# Fitting a helical minibinder to an N-acetyltransferase

A loop tyrosine, followed closely by a proline and a tryptophan, marks the binding site on this N-acetyltransferase from Gammaproteobacteria. Facing it is a helical minibinder of 66 residues. The structures and binding effects described here come from computation, not measurement.

Target sequence: MDIDKYRVGLAERKHIRVLPDIERAAAARFPDEVLTPEIRTSTVPVEQLEAAHAEGRLWTAVTATGEPVGFAIAMREADTAFLQEIDVHPAHQKRGLGRQLIAHVIDWAHAQQLAWLTLTTFEYVPWNAPFYSRLGFRKLTECELSRELRERLEEERERGLRQRVAMRLEIGLEPPGDATHATCSRARAS

Starting binder: MLFEAFIEKQNLSEEELYELSEFAYDMLEDASDEEEARVIEEMKQPLQEKYGDEKGYEITAWLSQF

Computed backbone of the complex, before any changes:
């Protein structure tokens, strides 16, 4: 039997305190050139994980024996969903768990009647922007950035992160055929 | 090697760097842990053909460290 069975779904309260360990383990794969030691040890505060769990916006991937090995946390920003953090423990990567976690976030955003799911990620790291592109996310241009996304990217830059990009997924809508992305212009918009 | 220093050293455009990151993802996404070393070696040949032996090797090493 070559299938490791995992369960992906809403997080259980008992797993919350170990999620920072998963985040640190995933960050440890990045070289110092991408993540400074200070950023590498920074994790989502437990009180934020607890709030997300209480609101049904925290998901985990769990092994057949009940060990959590991945998680995702999302939040609503105005009329969009934002993927705040997603990590899979390195020993359990390349098994589709990231895709399954994102599928739950998409379902949650759809249930919230939100048209968009956004995130920020490294543009040139193979397991980052290219991964999200294959899931249907598109890179956003400067003029497409919301105030919140612009502030996040600037905050990331101030913390020392480089080569970050915002990406967006359209939820539940059929994309136009030959749609091209808007560029900044002087044209008035309504 | 610092991210900005790697970009400057290799004289890669942002478009090239993104295309290389997509190439690496497509080559490695389905590789098992046992296959990974072989797939990395397979990545190296077309990169060395395109960029030369030294640059192609260094790009391969950078892309596979993630």
């Amino acid at each position: 039997m070559d299938i490791d069975k995992y369960r992906v779904g809403l997080a259980e309260r008992k797993h919350i305190r170990v999620l920072p360990d998963i985040e640190r383990a995933a960050a440890a794969r990045f070289p110092d050139e991408v993540l400074t030691p200070e950023i590498r040890t920074s994790t989502v505060p437990v009180e934020q994980l607890e709030a997300a769990h209480a609101e049904g916006r925290l998901w985990t991937a769990v092994t057949a024996t009940g060990e959590p090995v991945g998680f995702a946390i999302a939040m609503r920003e105005a009329d969009t969903a934002f993927l705040q953090e997603i990590d899979v423990h390195p020993a359990h990567q390349k098994r589709g768990l990231g895709r399954q976690l994102i599928a739950h976030v998409i379902d949650w955003a759809h249930a919230q009647q939100l048209a968009w799911l956004t995130l920020t990620t490294f543009e040139y790291v193979p397991w980052n922007a290219p991964f999200y592109s294959r899931l249907g996310f598109r890179k956003l241009t400067e003029c497409e950035l919301s105030r919140e996304l612009r502030e996040r990217l600037e905050e990331e830059r101030e913390r020392g992160l480089r080569q970050r990009v915002a990406m967006r997924l359209e939820i539940g809508l059929e994309p136009p055929g030959d749609a091209t992305h808007a560029t900044c212009s002087r044209a008035r918009a309504s | 090697m610092l991210f900005e220093a790697f970009i400057e050293k290799q004289n890669l455009s942002e478009e090239e760097l993104y295309e290389l990151s997509e190439f690496a993802y497509d080559m490695l996404e389905d590789a098992s842990d046992e296959e990974e070393a072989r797939v990395i070696e397979e990545m190296k040949q077309p990169l060395q053909e395109k960029y030369g032996d030294e640059k192609g090797y260094e790009i391969t090493a950078w892309l596979s460290q993630f």

Each design adds mutations to the running best, which is initially the starting binder. Mutated positions always belong to the binder.

## Design 1: A24K + D26K

Against the target, the A24K + D26K form is predicted to perform far worse than the running best. In the binder's second helix, A24 rests against target P126 and D26 forms a salt bridge with target R134. The variant cannot be placed reliably. Lysine may crowd the proline at one position and repel the arginine at the other, but the two effects cannot be separated.

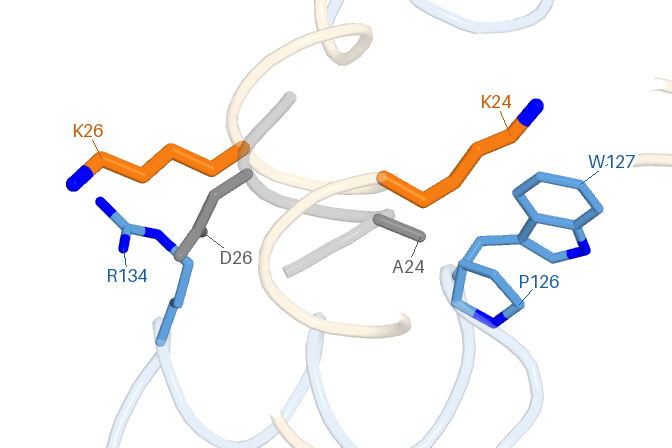
A24K + D26K near target P126, W127 and R134, with old side chains in gray, new ones in orange and target residues in blue. In every panel, a dashed line is a polar contact in that particular model; the text goes by what most predictions agree on, which may be fewer bonds.

## Design 2: E29K + E36K

Following E29K + E36K, the modelled complex shows severely impaired binding. Binder E29, in the second helix, lies against target W127, while E36, in the third, pairs with target K94. No dependable binding mode emerges for the variant. Reversing these charges plausibly turns attraction into repulsion beside a basic part of the target.

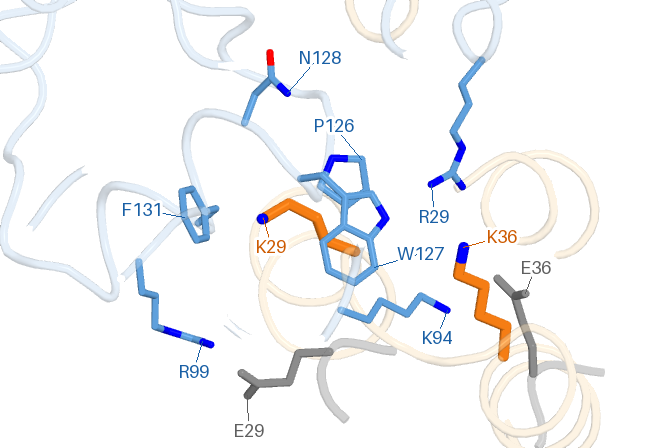
E29K + E36K overlaid on the earlier pose, with target K94, R99 and W127.

## Design 3: M1I + D26N

Given M1I + D26N, the variant is expected to fall short of the running best. The binder's terminal M1 only grazes target E33, whereas D26 has its salt bridge to target R134. Asparagine keeps roughly the shape of aspartate without its charge, so the lost ion pair is the likelier cause, although the new contacts are uncertain.

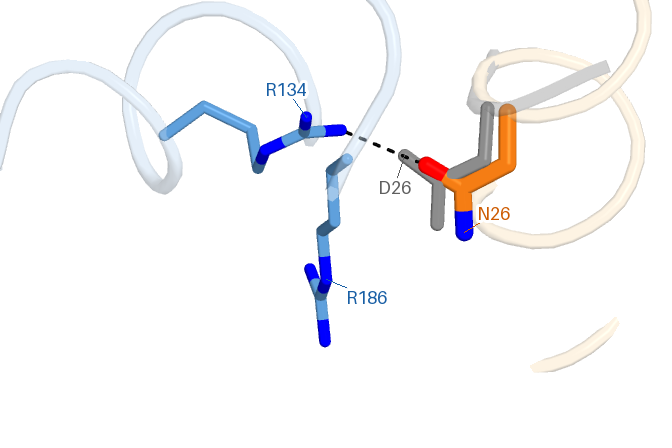
D26N with target R134 and R186.

## Design 4: L17V + A24V + A31M

L17V + A24V + A31M seems to diminish predicted affinity sharply. Before the change, L17 in the second helix meets target Y124, A24 meets target P126, and loop residue A31 brushes target K94. The variant's placement is unresolved. Valine branches close to the backbone and favors helices less than leucine or alanine does. It may also be too short at position 17 and too wide at 24.

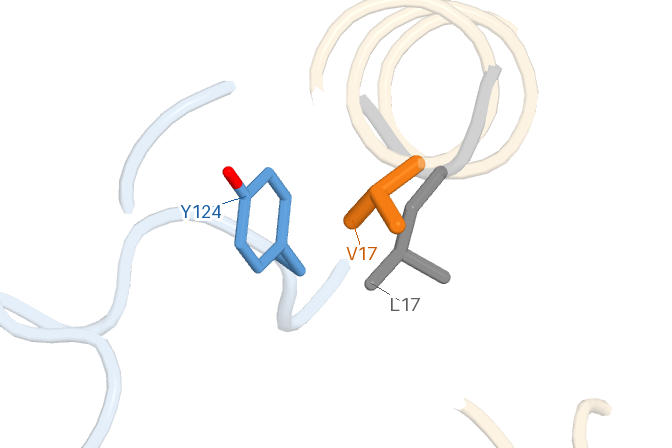
L17V overlaid on the earlier pose, with target Y124.

## Design 5: A31E + F66V

The A31E + F66V form is computed to perform far worse than the running best. The binder's last residue, F66, nestles among target F30, P31, V34, V125 and P126, with a backbone hydrogen bond to target R29. Valine probably cannot cover this nonpolar patch. Glutamate at 31 could in principle attract target K94, but there is no trustworthy structure to show that it does.

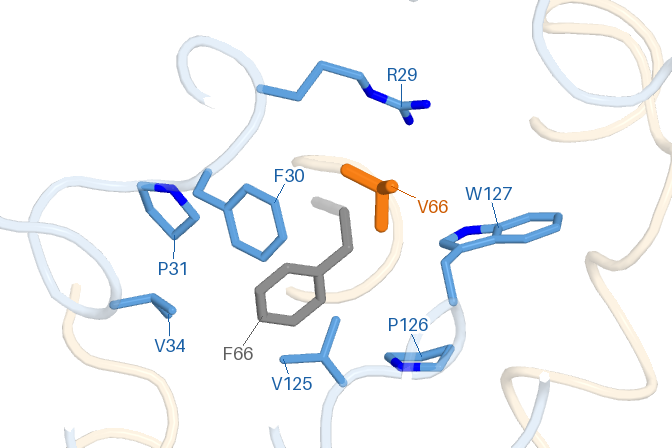
F66V overlaid on the earlier pose, with target F30, P31, V34, V125 and P126.

## Design 6: L17F + E29V

Following L17F + E29V, the complex shows essentially unchanged predicted binding, and neither mutation is kept. F17 retains target Y124 and reaches on to P126 and P130, while V29 leaves target W127 and only skims K94.

The binder also shifts. Its E4 gains contact with target Y124 and a hydrogen bond to Q163, but its Y18 and S21 lose that tyrosine, and its E14 approaches the like-charged target E123. The gains and losses appear to cancel.

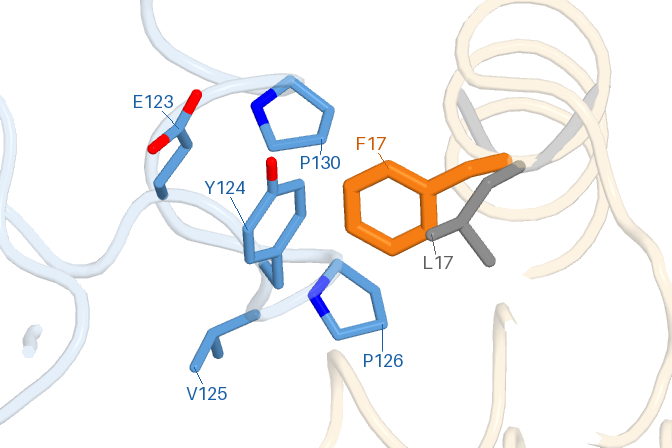
L17F with target Y124, P126 and P130, the old binder overlaid on the new pose.

## Design 7: L28I + E36W + F66Y

Given L28I + E36W + F66Y, the variant is expected to fall far short of the running best. Isoleucine reshapes a side chain that lies against target W127, tryptophan removes the charge that pairs with target K94, and tyrosine adds a hydroxyl to the binder's terminal ring. Without a reliable model of the complex, none can be singled out.

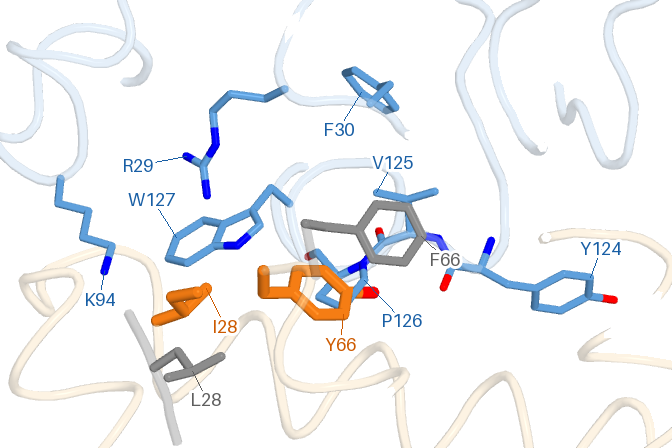
F66Y and L28I overlaid on the earlier pose, with target F30, P126 and W127.

## Design 8: E14P + L17R

E14P + L17R seems to diminish computed affinity greatly. Both positions face target Y124 from the second helix, E14 lightly and L17 closely. The new arrangement is uncertain, but proline may disturb the helix, and arginine puts a charge where a nonpolar side chain covers the tyrosine.

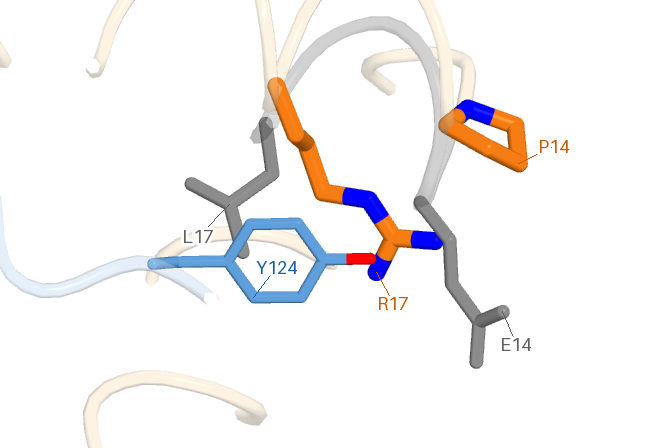
L17R and E14P with target Y124.

## Design 9: F3L + F66Y

Against the target, the F3L + F66Y form is predicted to perform on a par with the running best, which stays as it is. In the first helix, L3 keeps the phenylalanine's contact with target Q163 but loses Y124. Y66 preserves the nonpolar contacts of F66, though not the backbone hydrogen bond, and binder L28 and E29 leave target W127.

Tyrosine thus appears tolerable at 66, which points toward L28I or E36W as the difficulty in design 7.

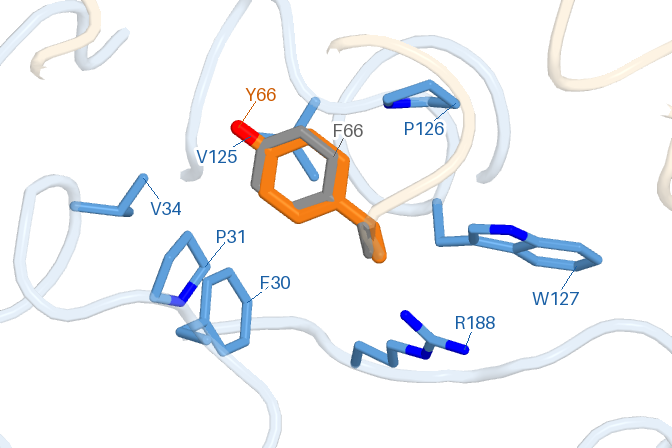
F66Y with target F30, P31, V34, V125 and P126.

## Design 10: L17E + E22D

Following L17E + E22D, the modelled complex shows badly impaired binding and no well-defined geometry. In the running best, L17 covers target Y124, while E22 lies against target P130 and forms a salt bridge with R134. A carboxylate is probably a poor substitute for leucine beside the tyrosine. Aspartate keeps the charge at 22 but may lack the reach.

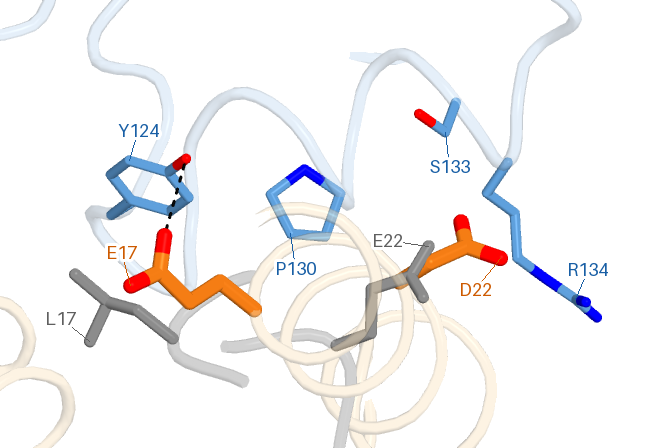
E22D and L17E with target Y124, P130 and R134.

## Design 11: E4M + Y25M

Given E4M + Y25M, the variant is expected to bind far more weakly than the running best. Binder E4 forms a salt bridge with target R162, and Y25 spreads across target P126, W127, P130, F131 and R134. Where the methionines would sit is unclear. This flexible side chain supplies neither a charge nor a broad, flat ring, and either loss could matter.

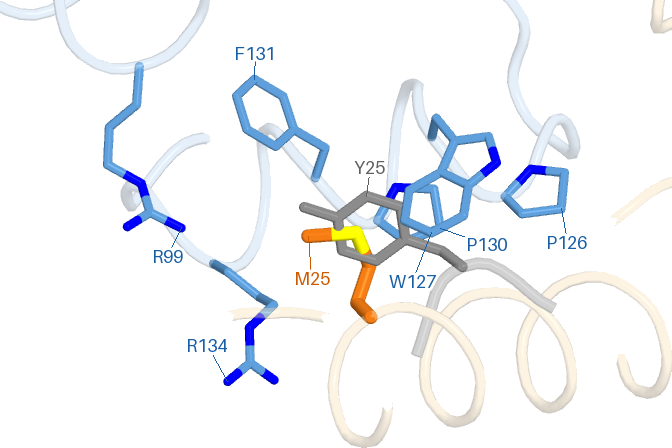
Y25M with target P126, W127, P130, F131 and R134.

## Design 12: S21T + S64A

S21T + S64A seems to enhance predicted affinity greatly, and the variant becomes the running best. In the second helix, S21 touches target Y124 and P126, and threonine, with its extra methyl group, also reaches V125 and P130. Position 64, in the fourth helix, has no lasting target contact before or after, although alanine may stabilize that helix. Either mutation could contribute.

Elsewhere, binder E4 gains a hydrogen bond to target Q163, and A31 a backbone hydrogen bond to target K94. Binder E29 leaves target W127, and F66 loses target R29 and F30.

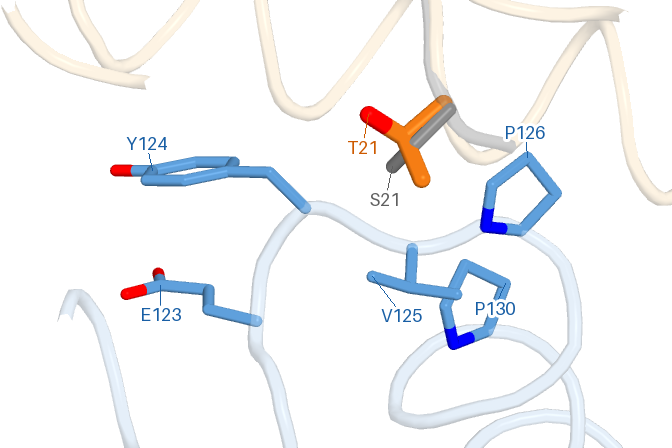
S21T with target Y124, V125, P126 and P130.

## Design 13: L2S + I7M + T21A

The L2S + I7M + T21A form is predicted to perform better than the running best and replaces it. S2 largely gives up leucine's contact with target E33, while M7 just reaches target Q163, which I7 does not. A21 keeps target Y124 and P126 but releases V125 and P130. Binder E14 now settles against target Y124 and F66 regains target F30, while A31 loses its hydrogen bond.

Threonine's extra contacts therefore look dispensable. A small, helix-favoring residue may suit position 21, though the accompanying mutations could also explain the gain.

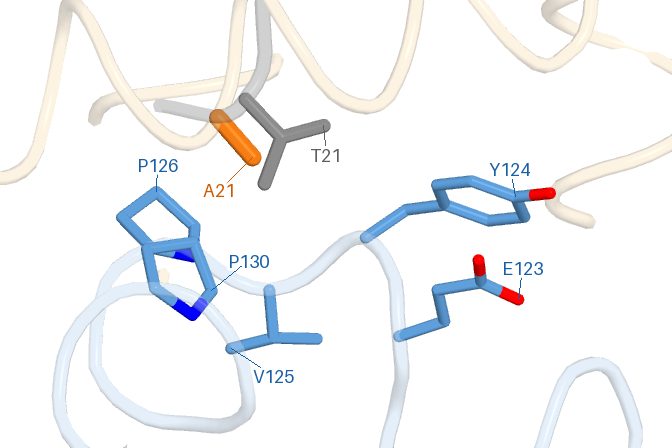
T21A with target Y124, V125, P126 and P130.

## Design 14: F3Y + E14I

Following F3Y + E14I, the complex shows strongly impaired predicted binding. In the running best, F3 now sits among target V34, F122, Y124, V125 and Q163. Y3 keeps target Y124 and V125 but trades the others for P31, W127 and P126 as the binder moves. I14 retains target Y124 and adds E123, while binder M1 loses its backbone hydrogen bond to target E33. The added hydroxyl may fit poorly where phenylalanine sits, favoring a less suitable pose.

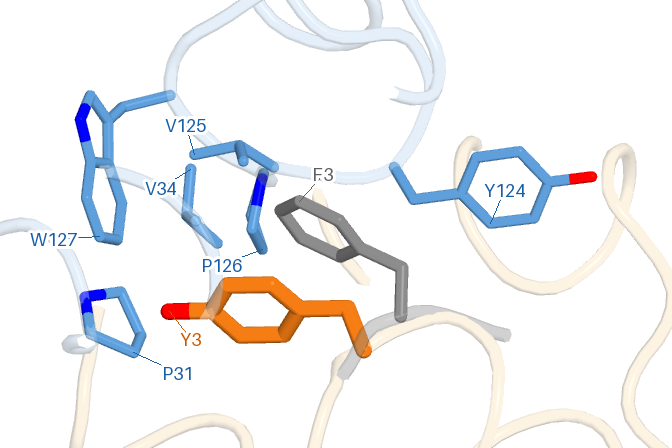
F3Y with target P31, Y124, V125, P126 and W127, the old binder overlaid on the new pose.

## Design 15: E14Y + D26W

Given E14Y + D26W, the variant is expected to fall short of the running best. Y14 stays against target Y124 and adds a hydrogen bond to Q163, but W26 hardly reaches target R134. That arginine loses its salt bridges to binder positions 22 and 26, pairing with binder E29 instead, and binder L28 leaves target W127. As in design 3, removing the acid at 26 is a plausible cost.

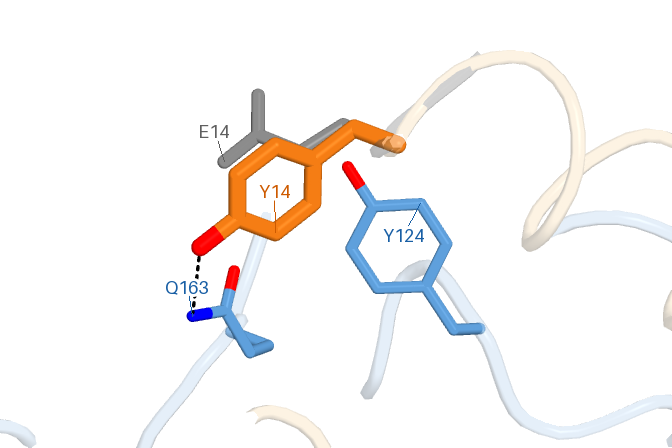
E14Y with target Y124 and Q163.

## Design 16: P46A + W62Y

P46A + W62Y seems to enhance computed affinity, and both mutations are carried forward. Neither original residue has a persistent target contact. Afterward A46 still has none, Y62 grazes target V34, and the neighboring binder L63 comes to rest on target P126. These contacts explain little. Removing a proline may steady the third helix, or the smaller ring may let the fourth sit closer.

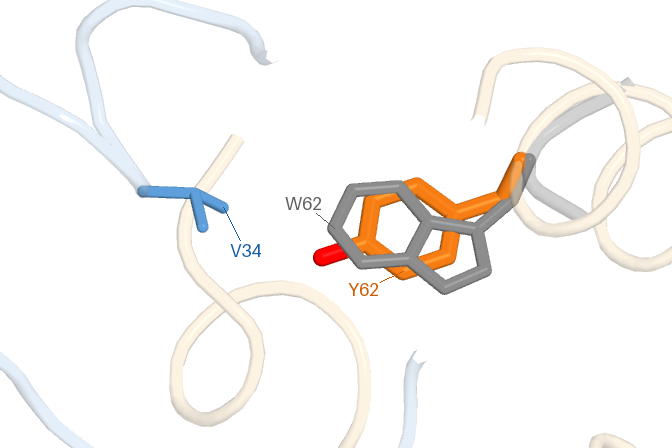
W62Y with target V34.

## Design 17: E4K + E36F + L63I

Against the target, the E4K + E36F + L63I form is predicted to perform far worse than the running best, with no credible placement. The mutations disturb E4's hydrogen bond to target Q163, E36's salt bridge to target K94 and L63's fit against target P126. Every replacement of E36 accompanies a large predicted loss, which suggests that its charge matters, although it is never changed alone.

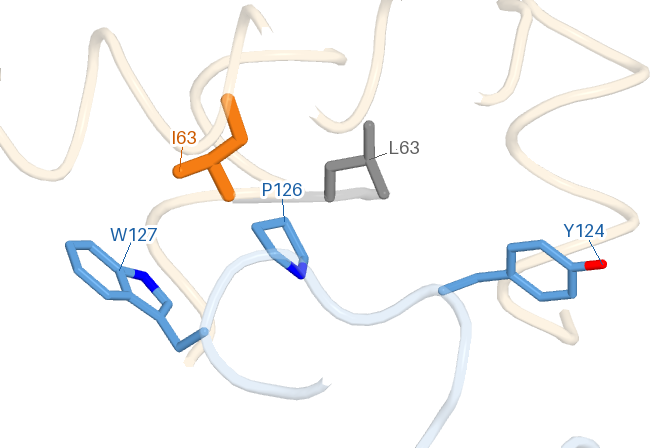
L63I with target Y124, P126 and W127.

## Design 18: F3N + E4H + A24W

Following F3N + E4H + A24W, the modelled complex shows severely impaired binding, and its geometry is uncertain. Asparagine removes the ring that lies among target V34, F122, Y124 and V125, and histidine replaces the hydrogen-bond partner of target Q163. Tryptophan, like lysine and valine before it, may be too large for the space between position 24 and target P126.

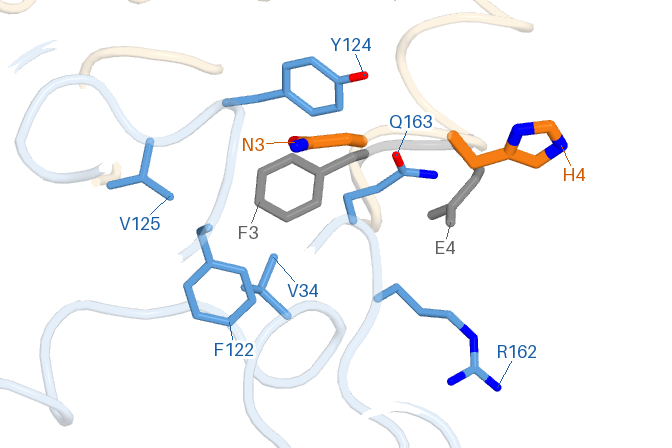
F3N and E4H overlaid on the earlier pose, with target V34, F122, Y124 and Q163.

## The resulting binder

Design 16 is the overall best. It carries L2S + I7M + S21A + P46A + W62Y + S64A relative to the start and is predicted to bind far better, with a confidently modelled interface.

Final binder: MSFEAFMEKQNLSEEELYELAEFAYDMLEDASDEEEARVIEEMKQALQEKYGDEKGYEITAYLAQF

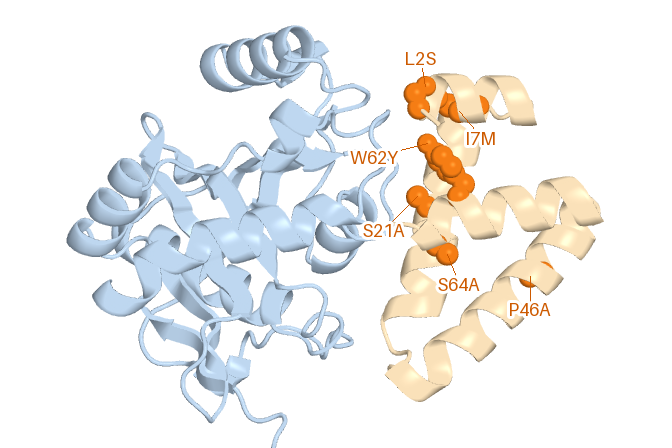
The final complex, with the target in pale blue, the binder in pale orange and side chains that differ from the start as orange spheres.

## What this target wants from a binder

The predictions favor a nonpolar surface wrapped around the target's Y124–W127 loop. Binder F3, Y25 and F66 supply broad ring contacts, supported by L17, Y18, L28 and L63. Leucine at 3, phenylalanine at 17 and tyrosine at 66 appear tolerated in the combinations tried. Where the second helix passes target P126, small side chains are favored, with alanine at both 21 and 24 in the best design.

Around this core, the predictions favor acids facing the target's basic residues: binder E22 and D26 with target R134, E36 with target K94, and D33 with target R95. Binder E4 adds a hydrogen bond to target Q163. Helix-favoring alanines at 46 and 64 may help without touching the target.

Because the mutations come in groups, the cautions are inferences too. The predictions argue against removing or reversing the charges at 26 and 36, enlarging 24, putting a charge at 17, replacing the rings at 25 and 66 with nonaromatic side chains, or adding a polar group at 3.